# Designing a nanobody against an Orientia tsutsugamushi tetratricopeptide repeat protein

The target, a tetratricopeptide repeat protein from Orientia tsutsugamushi: MFKYRPDFLDAYNNKGTALYILEQYQDAIENFDFDIKYQPDFSDAYNNKGIALNKLRQHQEAVESCNLAIKYDSDNVYAYQLANELAKKIKKSNLRIITD

The starting nanobody, numbered sequentially along its chain: QVQLVESGGGLVQAGGSLRLSCAASGFTFSILLMRWYRQAPGKEREWVAAILWATGDTYYADSVKGRFTISRDNAKNTVYLQMNSLKPEDTAVYYCNVLLQSGGGSILDYWGQGTQVTVSA

Folding the sequences together gives this model.
């Protein structure tokens, strides 16, 4: 993880993106949620939230965010790519839990 | 089709030097930054160095400060890691990472396949 520097955040226009770069994923999610509050159909913000949730290994919540990104822009190819990656991770996790 | 191609790994004696390269291609998006990570056997992947693409500012993990230098060739979308005064504890697979940003603001996070660095006593 980077050591935080005040000038690092000034290099980027979006605080959530800067926090994601600093690997401060929970704080990044809070800022993407702020973006979503201002524009509830902002597909790229839902995608970015999904990526940050994936880094926190919160895969089911990440899938929900990807589905909203796709809902609000069905041409958001990045959301489909992330959703496919997450589906594989969830499937692997479920396959590891084998009960009689 | 984003591709990251790392090169420059190998076997070197302690105190020696290696230079890693990572060329990024297959995109028209902006590069936010490029980073190096490493993973030793049985350990979690750890961050090593980063370079902000817009400013050229560099950042290093404490364990490599003064020994490693990250640099770039902006025209070639290529990042380098000059590794000097190598120690056996630097032995790891070194991974290149790029963060891209689409025109709409989506973050795209891609990883290379890795290059092995082995430092013998």
């Amino acid at each position: 993880m980077f050591k935080y520097r005040p000038d690092f955040l000034d290099a980027y226009n979006n605080k959530g993106t800067a926090l994601y770069i600093l690997e401060q994923y929970q704080d990044a999610i809070e800022n993407f949620d702020f973006d979503i509050k201002y524009q509830p159909d902002f597909s790229d913000a839902y995608n970015n939230k999904g990526i940050a949730l994936n880094k926190l290994r919160q895969h089911q919540e990440a899938v929900e965010s990807c589905n909203l990104a796709i809902k609000y822009d069905s041409d958001n190819v990045y959301a489909y790519q992330l959703a496919n990656e997450l589906a594989k991770k969830i499937k692997k996790s479920n396959l590891r839990i084998i009960t009689d | 089709q984003v591709q990251l191609v790392e090169s420059g790994g190998g076997l070197v004696q302690a105190g020696g030097s290696l230079r890693l390269s990572c060329a990024a291609s297959g995109f028209t998006f902006s590069i936010l930054l490029m980073r190096w990570y490493r993973q030793a056997p049985g350990k979690e992947r750890e961050w090593v160095a980063a370079i902000l693409w817009a400013t050229g500012d560099t950042y290093y993990a404490d364990s490599v400060k003064g020994r490693f230098t990250i640099s770039r060739d902006n025209a070639k979308n290529t990042v380098y890691l000059q590794m000097n005064s190598l120690k056996p504890e630097d032995t790891a697979v070194y991974y290149c990472n790029v963060l891209l940003q689409s025109g709409g603001g989506s973050i795209l996070d891609y990883w290379g396949q890795g290059t092995q660095v082995t430092v013998s006593a």

All structures and binding effects described here are computed, not measured.

## CDR2 and the middle of CDR3

The binder's Tyr59, in CDR2, rests on target Arg5 and Phe8. In CDR3, the Gly105 backbone hydrogen-bonds to target Asn48, and Ser106 to target Asp44 and Asn47. What happens with Tyr59→Phe, Gly105→Ala and Ser106→Gly?

Result: Predicted affinity is much lower, and no reliable pose emerges. Losing the serine hydroxyl may matter, but the three changes cannot be separated.

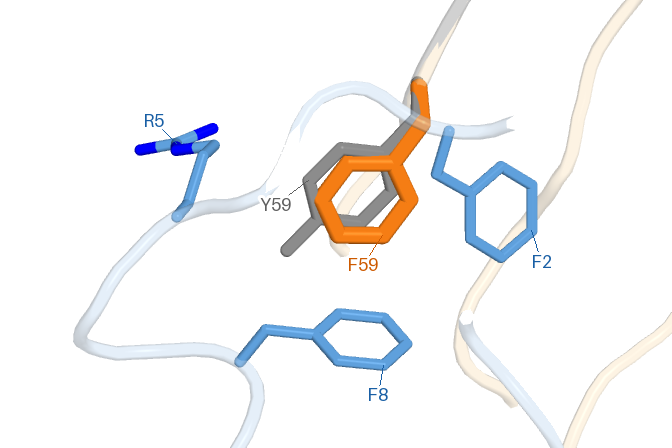
Tyr59→Phe on the earlier design's pose near target Phe2, Arg5 and Phe8, with the old side chain gray, the new one orange and target residues blue. Each close-up shows one of several predicted models, with close polar atoms joined by dashes; the text goes by what most predictions agree on, which may be fewer bonds.

The binder's Gly104 only grazes target Phe42 and Asp44. How does Gly104→Arg fare alongside Ser106→Thr?

Result: The mutant is a poorer predicted binder. Arg104 forms salt bridges with target Asp44 and Asp73, while Thr106 keeps the bond to Asp44 and meets Tyr78 but loses Asn47. The new charge pairs may not repay the disturbance to the loop.

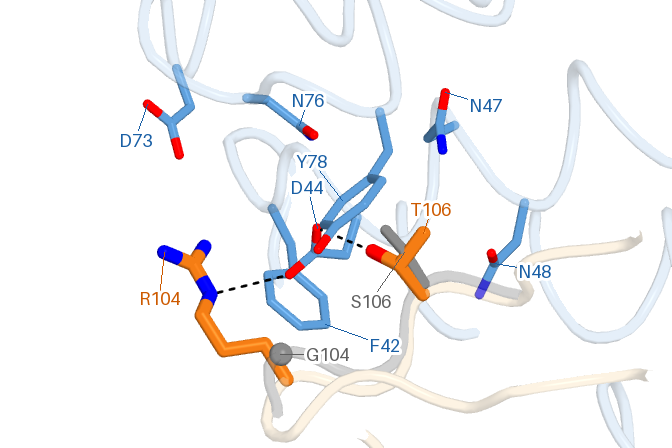
Ser106→Thr and Gly104→Arg, with target Asp44, Asn47, Asp73 and Tyr78.

Binder Asp57 has no lasting contact, Tyr59 lies on target Arg5 and Phe8, and CDR3's Leu108 lies on target Tyr78. What follows from Asp57→Asn, Tyr59→Asp and Leu108→Gln?

Result: This mutant is predicted to bind better and becomes the working design. Asn57 lies against target Arg5, and Gln108 stays on Tyr78. Asp59 touches target Phe2 and hydrogen-bonds to its backbone, plausibly anchoring the target's N-terminus as neighbouring contacts rearrange.

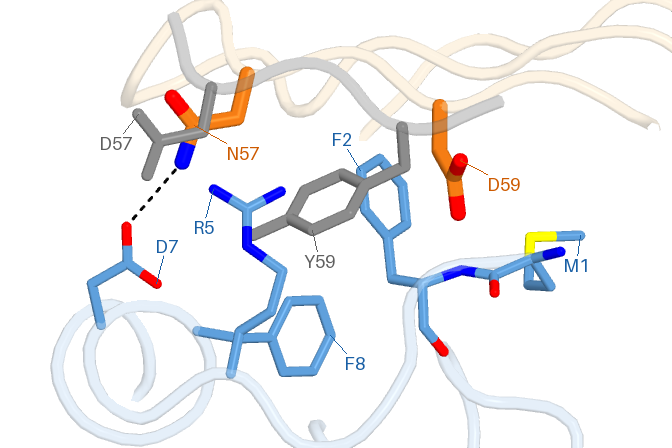
Tyr59→Asp and Asp57→Asn, with target Phe2, Arg5 and Phe8.

## The flanks of CDR3

Binder Ala50, in CDR2, sits against target Phe2. Gln101 brushes target Thr17 and Tyr78, and Gln108 rests on that tyrosine. What do Ala50→Ser, Gln101→Phe and Gln108→Tyr do?

Result: Predicted affinity is far lower, with no dependable model of the complex. The new rings might crowd CDR3, or serine might suit the target's phenylalanine poorly.

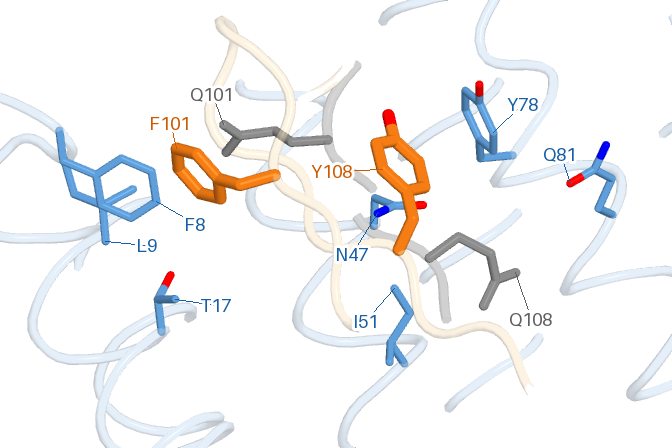
Gln108→Tyr and Gln101→Phe, with target Thr17, Tyr78 and Gln81.

Binder Ser102 lightly touches target Asp44 and Tyr78. Ile107 nestles against target Tyr20 and Asn48, its backbone bonding to Asn47 and Asn48. How does the pair Ser102→Thr and Ile107→Arg perform?

Result: It is predicted to bind much worse, and its placement is uncertain. A long, charged side chain probably fits badly where isoleucine sat, though the threonine may contribute.

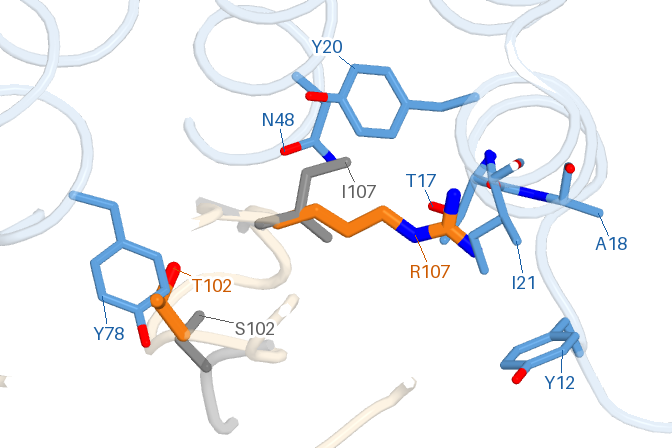
Ile107→Arg and Ser102→Thr on the earlier design's pose, with target Tyr20, Asn48 and Tyr78.

Binder Asp109 hydrogen-bonds to target Tyr20 and forms a salt bridge with Lys55. Tyr110 lies against target Gln81 and bonds to it. Where do Asp109→Glu and Tyr110→Pro lead?

Result: Predicted affinity is higher, and both changes enter the working design. Pro110 makes no lasting contact. Glu109 keeps aspartate's interactions and also leans on the Tyr20 ring, while binder Ile107 reaches target Ile51. Glutamate's extra methylene likely adds contact without sacrificing charge.

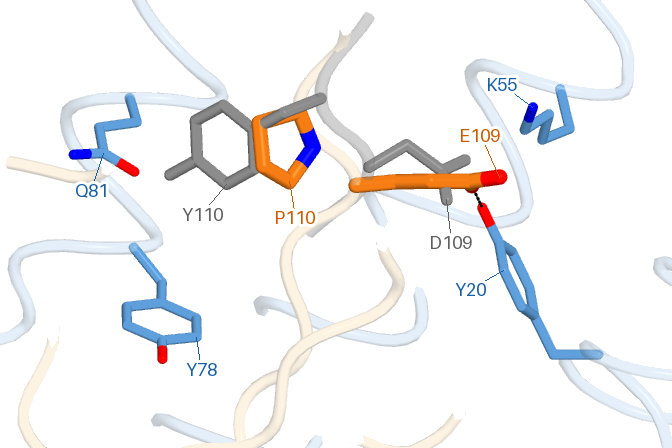
Asp109→Glu and Tyr110→Pro, with target Tyr20, Lys55 and Gln81.

## CDR1 and the base of CDR3

In CDR1, binder Thr28 has no steady partner and Phe29 skims target Tyr78. Pro110 has no partner either. What comes of Thr28→Ile, Phe29→Asp and Pro110→Tyr?

Result: The mutant is a better predicted binder and takes over as the working design. Asp29 touches and hydrogen-bonds to target Tyr78, the restored Tyr110 rests on Gln81, and Ile28 stays clear. Either new contact could explain the gain; a carboxylate is a natural partner for a tyrosine hydroxyl.

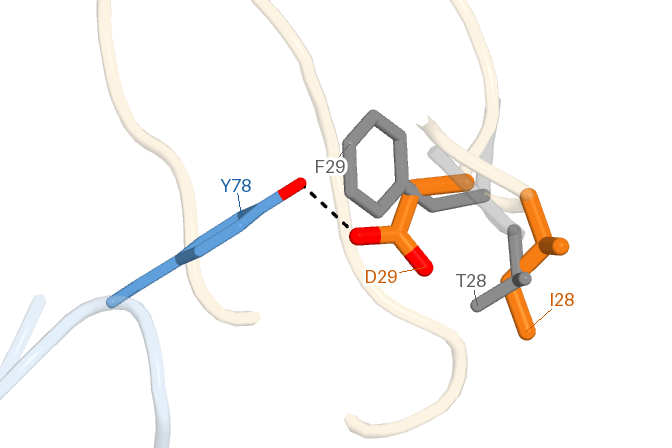
Phe29→Asp and Thr28→Ile, with target Tyr78.

Binder Leu32 contacts target Ile21, CDR2's Thr58 grazes target Phe2, and Glu109 engages target Tyr20 and Lys55. What is the effect of Leu32→Tyr, Thr58→Ala and Glu109→Leu?

Result: Predicted binding is far worse, and no trustworthy pose is found. Leucine cannot form the salt bridge, and tyrosine may be too bulky at position 32.

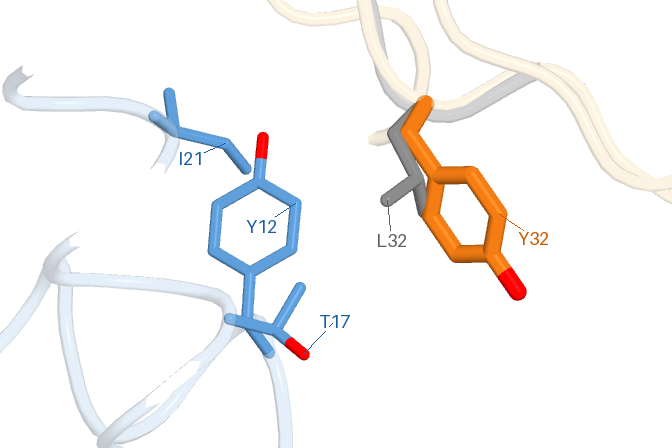
Leu32→Tyr on the earlier design's pose, with target Tyr12, Thr17 and Ile21.

## Around target Phe2 and Asp44

CDR2's Leu52 lies against target Phe2 and Phe8. Binder Ser106 now bonds to target Asp44 and Asn76 and touches Asn47 and Tyr78, with Ile107 still on Tyr20 and Asn48. What about Leu52→Tyr, Ser106→Lys and Ile107→Ser?

Result: This is a much poorer predicted binder, without a convincing pose. Lysine may not fit serine's close polar site, and serine at 107 offers little hydrophobic surface.

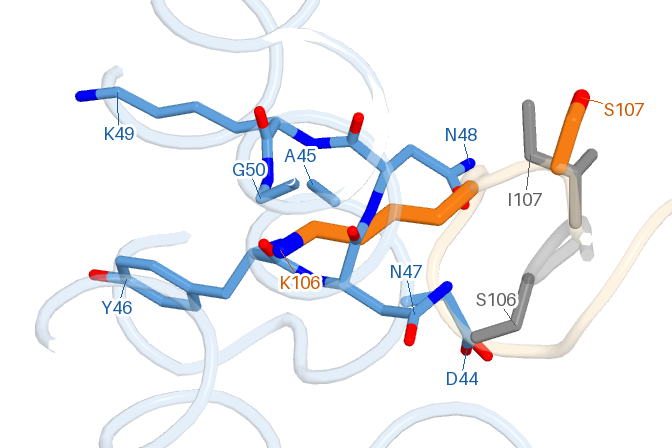
Ser106→Lys and Ile107→Ser on the earlier design's pose, with target Asp44, Asn47 and Asn48.

Binder Asp59 bonds to the backbone of target Phe2, while Ile107 and Glu109 both lean on target Tyr20. How do Asp59→Tyr, Ile107→Leu and Glu109→Asp compare with the working design?

Result: Predicted affinity is much lower. Leu107 preserves isoleucine's contacts and adds target Thr17. Tyr59, however, finds no steady partner, and Asp109 keeps Lys55 but loses Tyr20. Binder Arg35 and Trp47 also leave target Met1. The two reversions are the likelier cause.

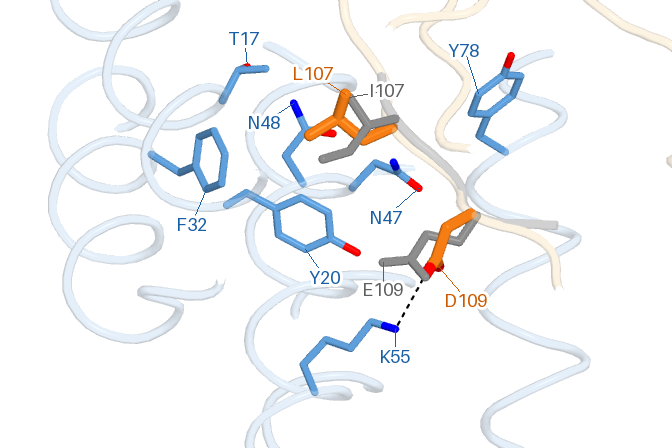
Ile107→Leu and Glu109→Asp, with target Thr17, Tyr20, Asn48 and Lys55.

Binder Asp29 bonds to target Tyr78, and Asn57 now just brushes target Phe2 and Arg5. Which way do Asp29→Ser and Asn57→Asp move the prediction?

Result: The mutant is predicted to bind worse. Asp57 gains a salt bridge with target Arg5, but Ser29 scarcely reaches Tyr78. The lost hydrogen bond may be worth more than the added charge pair.

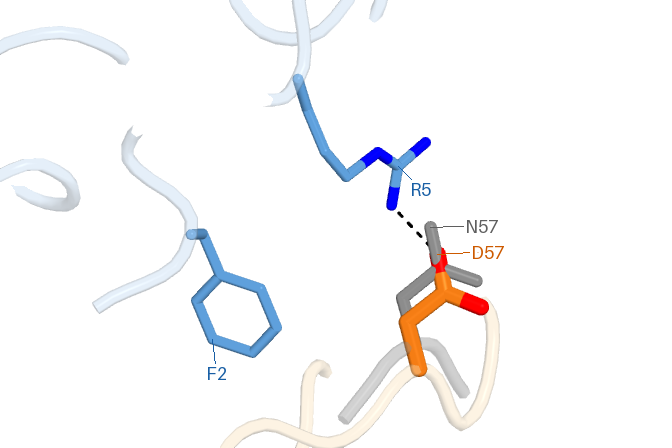
Asn57→Asp, with target Phe2 and Arg5.

Again binder Asp29 holds target Tyr78, with Leu52 on target Phe2 and Phe8 and the Gly105 backbone bonded to Asn48. What do Asp29→Glu, Leu52→Ile and Gly105→Ala bring?

Result: Predicted affinity falls sharply. Ile52 keeps both phenylalanines, but Glu29 makes only glancing contact with Tyr78. Ala105 retains Asn48 and gains a backbone bond to Asp44, while binder Ser106 loses its own backbone bond there and its contact with Asn47. The added methyl may shift the loop, and glutamate may be too long at 29.

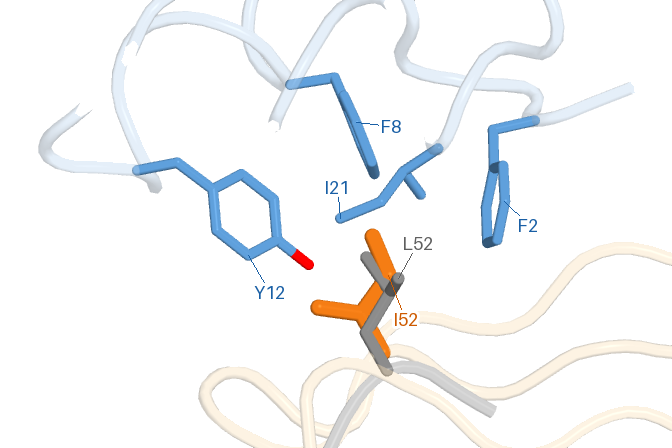
Leu52→Ile, with target Phe2, Phe8, Tyr12 and Ile21.

## Around target Tyr78 and Tyr20

Binder Ser102 rests on target Tyr78, Ser106 bonds to target Asp44 and Asn76, and Tyr110 lies on target Gln81. How does a mutant with Ser102→Pro, Ser106→Phe and Tyr110→Thr behave?

Result: It is a far poorer predicted binder. Phe106 touches the same area but makes no hydrogen bonds. Pro102 and Thr110 disengage, and binder Asp29 leaves Tyr78. New bonds elsewhere, to target Tyr12 and Thr17, apparently do not compensate.

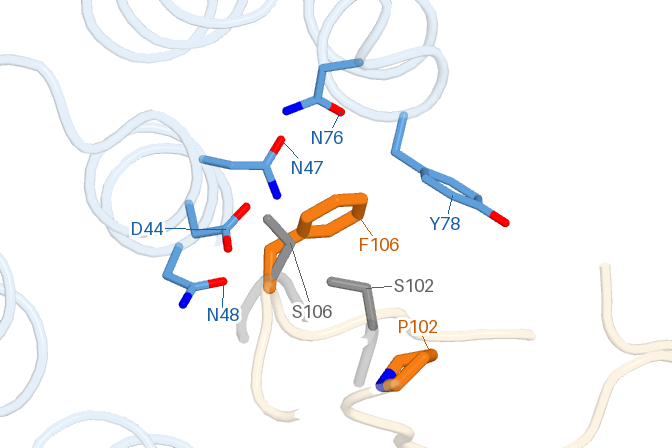
Ser106→Phe and Ser102→Pro, with target Asp44, Asn47, Asn76 and Tyr78.

Binder Leu100 touches target Tyr78, and Glu109 pairs with target Lys55 beside Tyr20. What happens with Leu100→Phe and Glu109→Lys?

Result: Predicted binding is much worse, and the complex cannot be modelled reliably. Facing the target's lysine with another lysine probably turns attraction into repulsion, though the phenylalanine may share the blame.

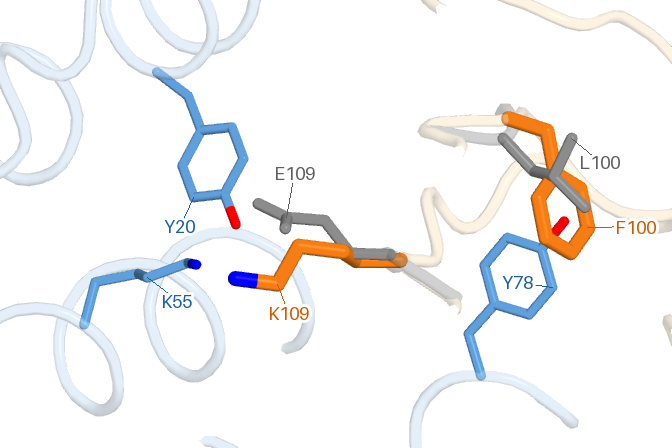
Glu109→Lys and Leu100→Phe on the earlier design's pose, with target Tyr20, Lys55 and Tyr78.

Binder Leu52 meets target Phe2 and Phe8, Ser106 bonds to target Asp44 and Asn76, and Ile107 meets target Tyr20 and Asn48. How do Leu52→Phe, Ser106→Val and Ile107→Leu fare?

Result: Predicted affinity is lower. Phe52 additionally reaches target Ile21, and Leu107 adds Thr17 and Ile51. Yet Val106 makes no hydrogen bonds, and binder Asp29 loses Tyr78. The extra hydrophobic contact seems not to replace those polar links.

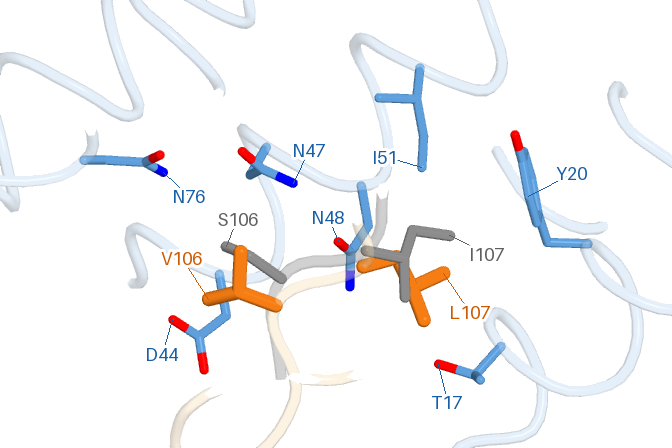
Ile107→Leu and Ser106→Val, with target Thr17, Tyr20, Asp44, Ile51 and Asn76.

Binder Leu32 touches target Ile21, and Leu99, in CDR3, lies against target Tyr20 and Ile21. What follows from Leu32→Ile and Leu99→Tyr?

Result: The mutant is predicted to bind far worse. Both residues keep their partners, and Ile32 adds contact and a backbone bond with target Tyr12. However, binder Glu109 loses its bond to Tyr20, and Leu100 leaves Tyr78. Tyr99 may nudge CDR3 aside, but the contacts do not fully explain so large a drop.

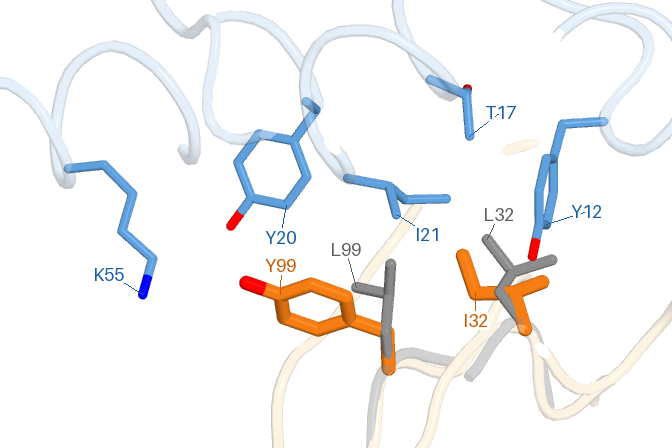
Leu32→Ile and Leu99→Tyr, with target Tyr12, Tyr20 and Ile21.

## The complete interface

The best design overall carries Thr28→Ile, Phe29→Asp, Asp57→Asn, Tyr59→Asp, Leu108→Gln and Asp109→Glu. It is predicted to bind far better than the starting nanobody, with a confidently modelled interface.

Its sequence: QVQLVESGGGLVQAGGSLRLSCAASGFIDSILLMRWYRQAPGKEREWVAAILWATGNTDYADSVKGRFTISRDNAKNTVYLQMNSLKPEDTAVYYCNVLLQSGGGSIQEYWGQGTQVTVSA

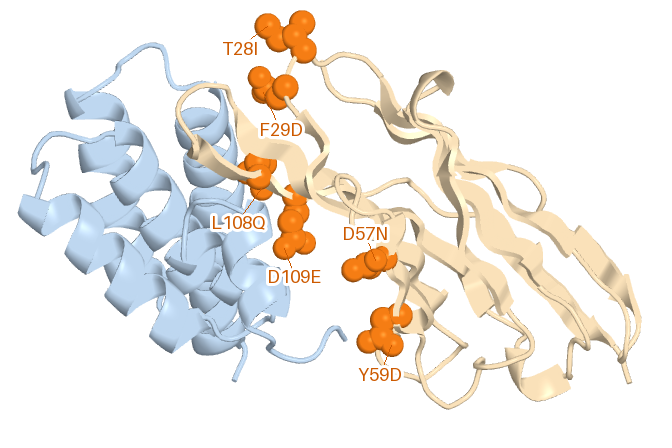
The final complex, with the target pale blue, the binder pale orange and side chains that differ from the start as orange spheres.

What does this target want from a binder? Because changes always come in groups, preferences at single positions remain inferences.

In CDR3, the predictions favor glycine at 105, a small hydroxyl-bearing serine at 106 and hydrophobic isoleucine at 107. Together these meet target Asp44, Asn47, Asn48, Asn76 and Tyr20. Binder position 109 does best with glutamate, which both pairs with target Lys55 and lies against Tyr20.

Around target Tyr78 and Gln81, the predictions favor a short acid at binder position 29, with Leu100, Ser102, Gln108 and Tyr110 alongside. At the target's N-terminus, they favor binder Asp59 for the Phe2 backbone, with Ala50 and Leu52 against that phenylalanine. Binder leucines at 32 and 99 suit target Ile21.

The predictions argue against replacing the serine at 106, putting polar or charged side chains at 107, removing or reversing the charge at 109, and swapping the interface leucines for aromatic rings. They also discourage adding a salt bridge or hydrophobic contact at the cost of existing hydrogen bonds.